Substitutions in a minibinder against a ComF family protein

The target was a ComF family protein from Porphyromonas.

Target sequence: MSIRTYRYVPPRRWQTYLKACLEILYPQYCPVCHHLLAPEMEGICPDCLLSLPLYHDKLLHAADRLEGGVFPFDQLLAGYQFSRNNAVQEVVHSIKYQRNRALGITLGRVLAHRFALSPARYDLLIPIATHPKREALRGYNQAEAIARGVSMASGIPVAKETLIRNGRHSQTMLGREDRLRSMVGAFSLSRDVPAEGSRLLLVDDVLTTGATLVAAADTLALTAPESLTALVLAVDE

Starting binder sequence: EDYDLDDIDDMFAFSYEVLENAMSGIFAAMLKIKRSGNDSPAKKEILKILNKALNATDKALEELEELRERQ

The predicted pose of the binder on its target:
């Protein structure tokens, strides 16, 4: 019970007014059709959202790409099919390169509804960590924005400081015991370690080779979870 | 943004910064051009050229991340 989590809190009245003022000064455009969004449209117009190519493949194709021969997830939940020049690519690029955090949150809420995510089925959302310098360049963590949207719709809490992405420089600053632990993988456990037997949702934006998800899952396995599910916005095949 | 290029972690970080900035610039340019009311036949060709650059830069980022993961 000592891990830091958060749940959805509805915006206060002044925050609603501030948001409206900012949208007048900084208009938002749909990443797919490029039309101006009304203030109530949450980062994408409804027709474009409904038109996004869904990921329908029920098989664990990510396991065929995973190194080590062991699939570290009980399930993969994936929203959309990313391909070159499709609408999902435009959405992902808007989230990554136009700092469109609100769209990430919106799509997180959509995923929560689509997969009927709830605290009855899952205990904790764990957004995958990015390298600190990359997060600084983008101004936020995309996986955290998606996890926040899932939390808002489902009520599942987020533990955003569970994983640290290791860097070579960080490893050279560690003591001997810490170096041996760091050399196990790309991630280390940090402040928000889940309780043993938790049902975990590891959140990421795009699944490509799966190497990053596997490395994070191997680190989370050290916490002895009851189950580990990968939740991704899109799959890039 | 003071990178020590004798440090491999900083070499990766610098390379990420350059490619991420390129992605942001190309994508922003394409969005502004798409929203333009200009009907010149060249508009489609310019977007095609920028999209090619965008896809190549996106692929380079993917390759750089894969290289980083092998370290």
């Amino acid at each position: 019970m000592s891990i830091r989590t958060y749940r959805y809190v509805p915006p206060r009245r002044w925050q609603t007014y501030l948001k409206a003022c900012l949208e007048i000064l900084y208009p938002q455009y749909c990443p797919v059709c490029h039309h101006l969004l009304a203030p109530e449209m949450e980062g994408i117009c409804p027709d474009c959202l409904l038109s996004l190519p869904l990921y329908h493949d029920k098989l664990l194709h990510a396991a065929d790409r995973l190194e080590g021969g062991v699939f570290p997830f009980d399930q993969l939940l994936a929203g959309y099919q990313f391909s070159r020049n499709n609408a999902v690519q435009e959405v992902v690029h808007s989230i990554k390169y136009q700092r469109n955090r609100a769209l990430g949150i919106t799509l997180g809420r959509v995923l929560a509804h689509r997969f009927a995510l709830s605290p009855a089925r899952y205990d904790l959302l764990i957004p995958i960590a990015t390298h600190p310098k990359r997060e600084a360049l983008r101004g936020y963590n995309q996986a955290e924005a998606i996890a926040r949207g899932v939390s808002m719709a489902s009520g599942i809490p987020v533990a955003k400081e569970t994983l640290i992405r290791n860097g070579r420089h960080s490893q050279t600053m560690l003591g001997r015991e810490d170096r041996l632990r760091s050399m196990v993988g790309a991630f280390s456990l940090s402040r928000d370690v889940p309780a043993e037997g938790s049902r975990l949702l590891l959140v990421d934006d795009v699944l490509t080779t799966g190497a990053t998800l596997v490395a994070a899952a191997d680190t989370l396995a050290l916490t002895a979870p009851e189950s580990l599910t990968a939740l991704v916005l899109a799959v890039d095949e | 943004e003071d990178y020590d290029l004798d440090d491999i972690d900083d070499m990766f970080a610098f390379s990420y910064e350059v490619l991420e900035n390129a992605m942001s610039g190309i994508f922003a340019a394409m969005l502004k051009i798409k929203r333009s009311g200009n009907d010149s036949p060249a508009k489609k060709e310019i977007l095609k050229i920028l999209n090619k650059a965008l896809n190549a830069t996106d692929k380079a980022l993917e390759e750089l991340e894969e290289l980083r993961e092998r370290q």

All structures were computed rather than measured, so every effect on binding should be read as a prediction.

Round 1. M23G/T57V outperformed the starting design in silico and became the reference, the running best on which the next variant was built. Met23, in the binder's first helix, had rested against target Tyr97. Gly23 only grazed that ring, as did Val57 in the second helix, where threonine had made no lasting contact. Binder Phe27 and Leu54 now packed against Tyr97 and binder Arg68 against target His131, while binder Asn55 lost its hydrogen bond to target Asn85. Removing the methionine may have let Tyr97 settle between the helices, though neither substitution was tested alone.

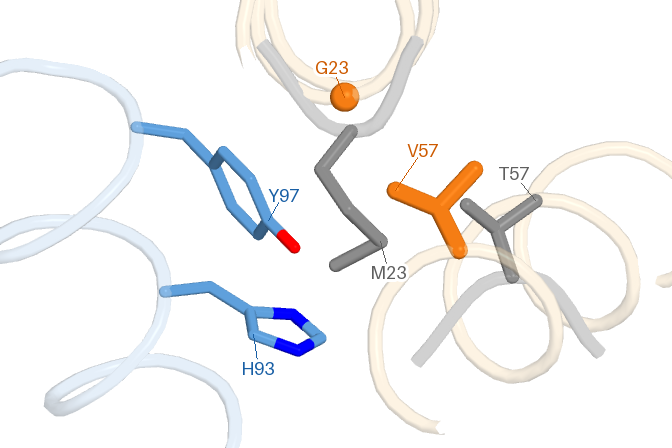
M23G/T57V beside target His93 and Tyr97, with old side chains in gray, new ones in orange and target residues in blue. Here and below, any dashes link polar atoms that lie close in one sampled model; some don't hold up in repeat predictions, and the text doesn't count them.

Round 2. E69D was predicted to be advantageous and was carried forward. Near the end of the second helix, Glu69 had formed a salt bridge with target Arg165. Asp69 kept it, added a hydrogen bond to target His131 and lay against target Met183 and Ala186. Elsewhere, new contacts included a hydrogen bond from binder Asn51 to target Gln89. Aspartate carries the same charge on a side chain one methylene shorter, which apparently fitted this site more closely.

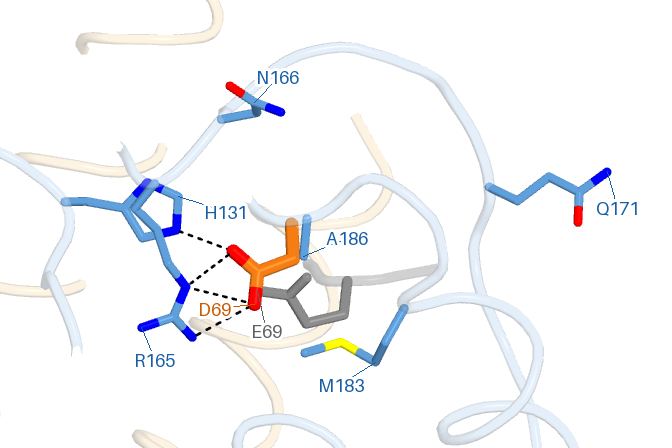
E69D among target His131, Arg165, Met183 and Ala186.

Round 3. With A13D, the design outperformed the reference in silico and replaced it. Both alanine and aspartate at this first-helix position packed against target Lys133. That lysine lost its salt bridge to binder Asp10 and gained a hydrogen bond with binder Tyr3, and binder Glu66 formed a hydrogen bond to target Thr209. Extra negative charge plausibly suited this basic patch, although Asp13 itself formed no salt bridge.

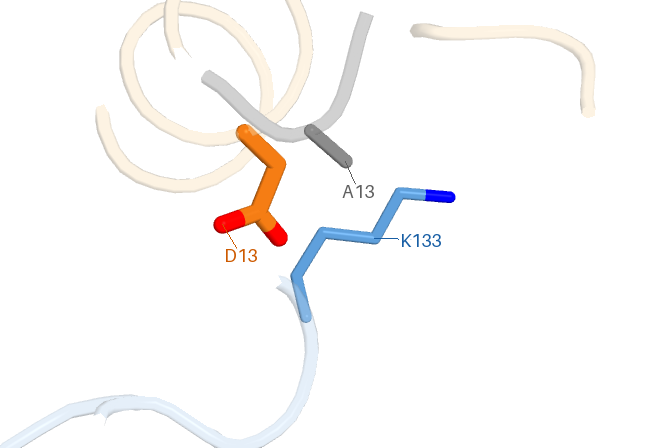
A13D next to target Lys133.

Round 4. D7V/D69P was predicted to be severely damaging and was dropped. Binder loop position 7 had no stable target contact before or after. Pro69 sat against target Arg165, Met183 and Ala186 and made a backbone hydrogen bond to target Gln171, but the salt bridge to Arg165 was gone, as was binder Tyr3's bond to target Lys133. New salt bridges from binder Asp6 and Asp9 to target Arg168 did not compensate. The missing charge and proline's tendency to disrupt helices were likely causes, though a contribution from Val7 could not be excluded.

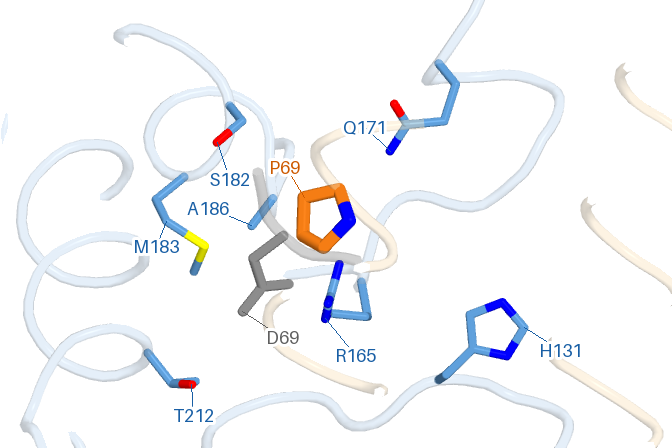
D69P with target His131, Arg165, Gln171, Met183 and Ala186.

Round 5. D7S/L31S/E65D was predicted to be advantageous, and all three substitutions entered the reference. Position 7 again had no steady partner. In the first helix, Leu31 had brushed target His34 and Gln98, whereas Ser31 made no persistent contact. In the second, Glu65 had paired with target Arg134 and Arg165; Asp65 kept the Arg134 salt bridge and the packing against target His131 but released Arg165. Binder Glu1 gained a salt bridge to target Lys133. These contacts did not clearly explain the gain or tie it to one substitution.

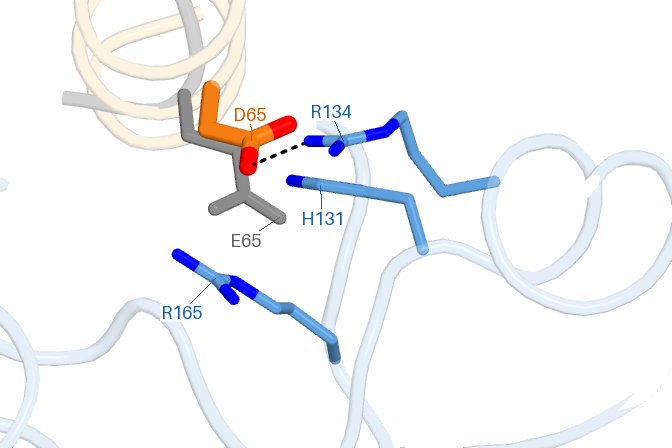
E65D with target His131, Arg134 and Arg165.

Round 6. Y16W/R70K was predicted to be tolerated, with no advantage, so the reference stood. Tyr16 in the first helix had lain against target Lys133 and Arg134, and the larger Trp16 also reached target His131. Lys70 lost the faint contact that arginine had made with target Met183. Binder Asp65 gained a backbone hydrogen bond to His131, while binder Glu20 left target Leu137. Either aromatic ring seemed able to cover the aliphatic stems of the two basic residues.

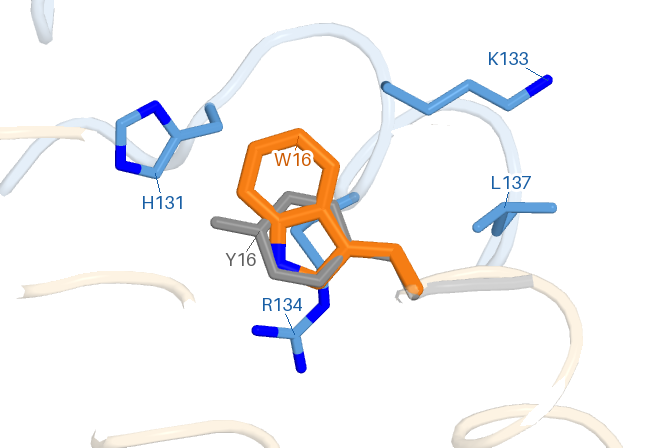
Y16W beside target His131, Lys133, Arg134 and Leu137.

Round 7. K34R performed about level with the reference in silico and was not kept. Lys34, late in the first helix, had packed against target His34 and formed a salt bridge with target Glu90. Arginine preserved both interactions, as might be expected of another long cationic side chain. Its additional hydrogen bond to His34 brought no evident benefit.

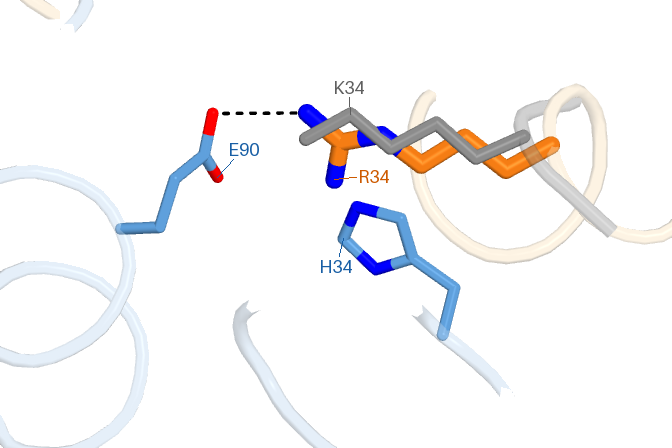
K34R with target His34 and Glu90.

Round 8. F27M/L54M/D69S underperformed in silico and was discarded. Phe27 had spanned target His93, Ser94, Tyr97 and Gln98, and Met27 no longer reached Ser94. Leu54 had touched both His93 and Tyr97, but Met54 retained only Tyr97. Ser69 stayed against target Ala186 and offered target Arg165 a hydrogen bond in place of the salt bridge. Looser packing by the flexible methionines, loss of the charge, or both could have accounted for the result, despite new hydrogen bonds elsewhere.

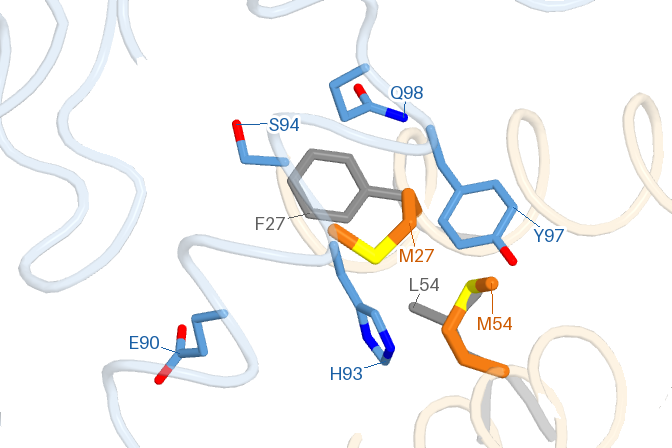
F27M/L54M against target His93, Ser94, Tyr97 and Gln98.

Round 9. The prediction for D9E was neutral, leaving the reference unchanged. Asp9, early in the first helix, had only skimmed target His169, and Glu9 made no lasting contact. The charge was conserved, and this peripheral position seemed to have little to lose.

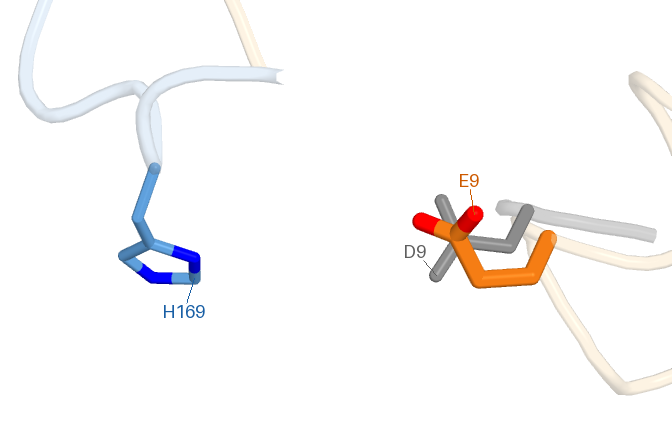
D9E near target His169.

Round 10. E17D was predicted to be tolerated but was not adopted. In the first helix, the shorter acid packed against target Leu137, as glutamate had. The salt bridge between binder Glu1 and target Lys133 disappeared without apparent cost, suggesting that this terminal contact contributed little.

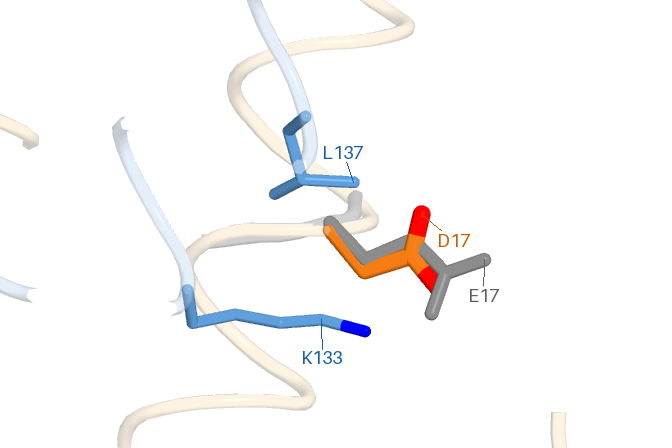
E17D with target Lys133 and Leu137.

Round 11. D69Q was predicted to be damaging, and Asp69 was retained. Glutamine still touched target Ala186 but made neither the hydrogen bond to target His131 nor the salt bridge to target Arg165. Binder Glu1 also lost its salt bridge, a loss that had been harmless in round 10. As a single substitution, this gave more direct support to the idea that the site preferred a short, charged side chain.

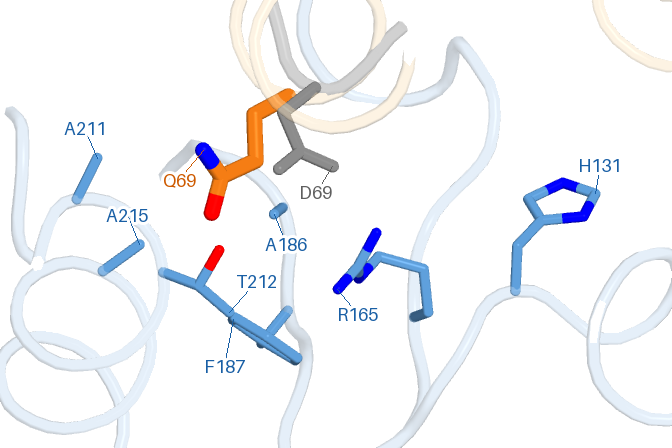
D69Q among target His131, Arg165, Ala186 and Thr212.

Round 12. E1Y/Q71W neither outperformed nor underperformed the reference in silico and was set aside. At the binder's two ends, Glu1 had paired with target Lys133 and Gln71 had grazed target Arg168. Neither aromatic replacement found a stable partner, and Lys133 formed a salt bridge with binder Glu17 instead. The termini were probably too mobile for the added rings to settle on the target.

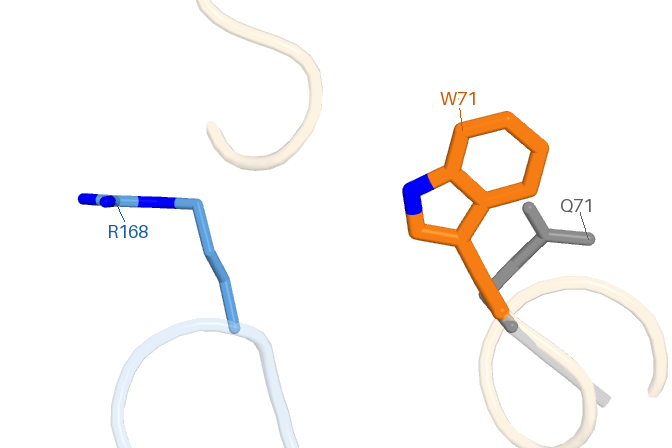
Q71W near target Arg168.

Round 13. E1Q/E17W/K34Q was predicted to be tolerated, and the reference stayed in place. Gln1 lost the salt bridge to target Lys133, and Gln34 lost the one to target Glu90 while remaining against target His34. Trp17 packed against target Leu137, as the acids at that position had. Both ion pairs appeared dispensable, perhaps because exposed charges are well satisfied by water, although offsetting effects among the substitutions remained possible.

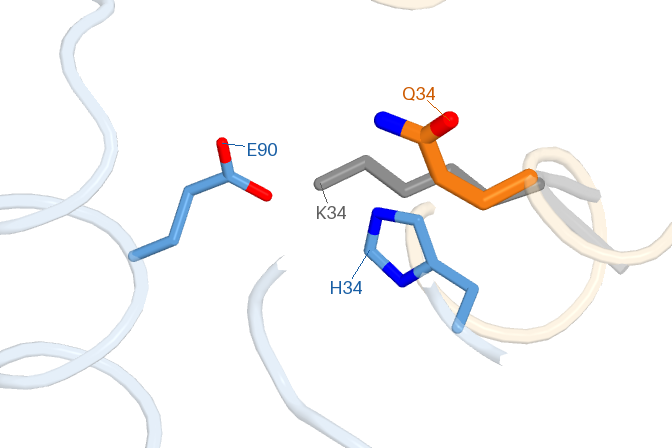
K34Q with target His34 and Glu90.

Round 14. The R68F/R70M variant underperformed in silico and was not carried forward. Arg68, late in the second helix, had rested on target His131; Phe68 did so too and extended to target Gly167 and Arg168. Met70 lost the slight contact with target Met183. Target Lys133 gained a salt bridge to binder Asp13 but parted from binder Glu1, Tyr3 and Tyr16. That rearrangement may have outweighed the extra packing, but the effects of the two substitutions could not be separated.

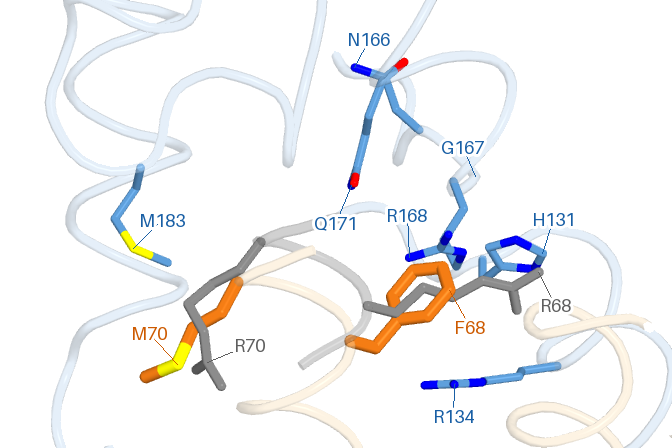
R68F/R70M with target His131, Gly167, Arg168 and Met183.

Round 15. E17Y/D58N/R68L underperformed by a wide margin in silico and was rejected. Tyr17 kept only a marginal contact with target Leu137. Midway along the second helix, Asp58 had hydrogen-bonded to target His93 and Tyr97, whereas Asn58 held only Tyr97. Leu68 stayed on target His131 and also touched target Lys133, which again exchanged binder Glu1 and Tyr3 for Asp13. Binder Glu62 lost its hydrogen bond to target Thr208. Since position 17 had accepted both aspartate and tryptophan, the loss of Asp58 or Arg68 seemed the likelier cause, though neither was isolated.

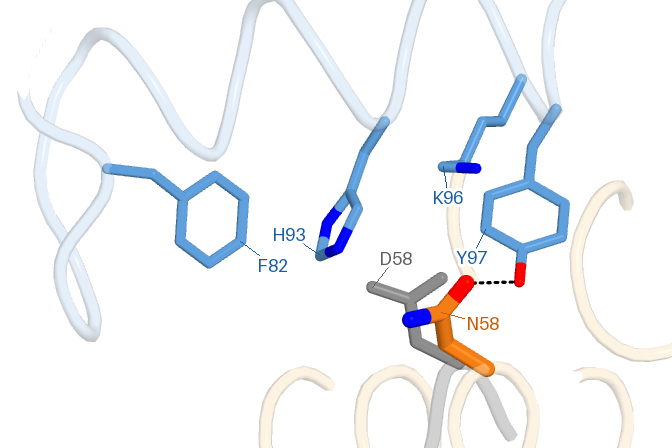
D58N among target Phe82, His93, Lys96 and Tyr97.

Round 16. On its own, R70K was predicted to be neutral and was not retained. As in round 6, lysine gave up arginine's glancing contact with target Met183 and made no other. The positive charge was preserved, and that contact appeared to matter little.

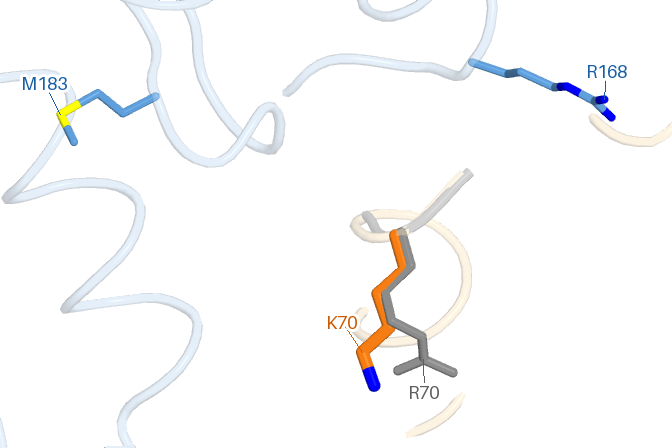
R70K near target Arg168 and Met183.

Round 17. D69Y was predicted to be damaging, so the reference was kept. Tyrosine spread over target Asn166, His169, Met183 and Ala186, and its backbone hydrogen-bonded to that of His169. However, aspartate's bonds to target His131 and Arg165 were lost, along with contacts from binder Glu1 to target Lys133 and binder Glu62 to target Thr208. Broader packing apparently could not replace a well-placed carboxylate.

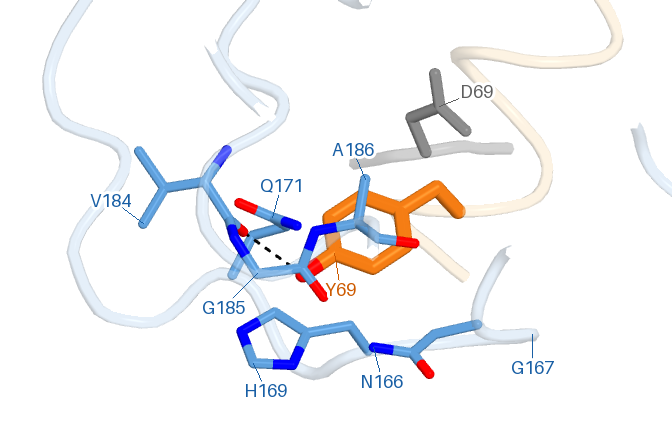
D69Y with target Asn166, His169, Met183's neighbor Val184, and Ala186.

The best design overall was the reference established in round 5, carrying D7S/A13D/M23G/L31S/T57V/E65D/E69D. It far outperformed the starting design in silico, and its interface was modeled with confidence.

Final binder sequence: EDYDLDSIDDMFDFSYEVLENAGSGIFAAMSKIKRSGNDSPAKKEILKILNKALNAVDKALEELDELRDRQ

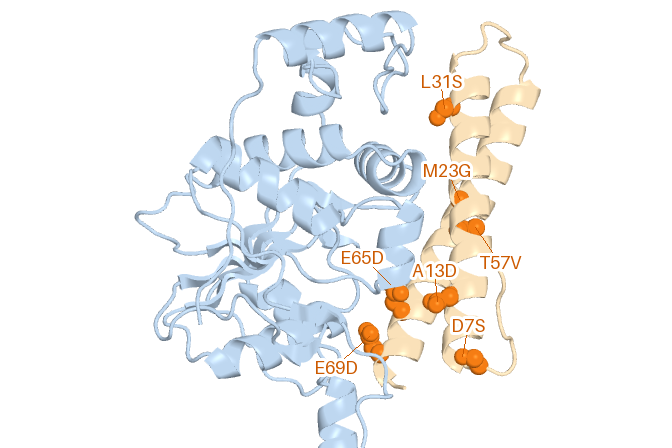
The whole final complex, with the target in pale blue, the binder in pale orange and side chains that differ from the start as orange spheres.

Taken together, the predictions favored a binder that engaged two regions of the target. At the target helix bearing His93 and Tyr97, they favored hydrophobic packing from binder Phe27, Leu54 and Leu61, with hydrogen bonds from Asp58 and, to the Tyr97 backbone, from Ser24. Small Gly23 paired with Val57 was preferred to methionine and threonine. Variants that included methionines at 27 and 54 or asparagine at 58 underperformed, though always alongside other substitutions.

At the basic region around target Lys133, Arg134, Arg138 and Arg165, the predictions favored acidic side chains. The clearest preference was for aspartate at binder position 69, where it linked target His131 and Arg165. Glutamate served less well, and every variant with an uncharged residue there underperformed. Binder Asp13 was preferred to alanine, and Asp65 belonged to an advantageous combination. Binder Glu20, never varied, paired with target Arg134 and Arg138, while either tyrosine or tryptophan at binder position 16 supplied aromatic packing.

Binder positions 1, 9, 17, 34, 70 and 71 each accepted at least one substitution with no predicted gain or loss. The predictions argued against removing the charge at 69, especially for proline, and more tentatively against replacing Arg68 with a hydrophobic residue. Larger side chains that merely touched more of the target brought no predicted benefit.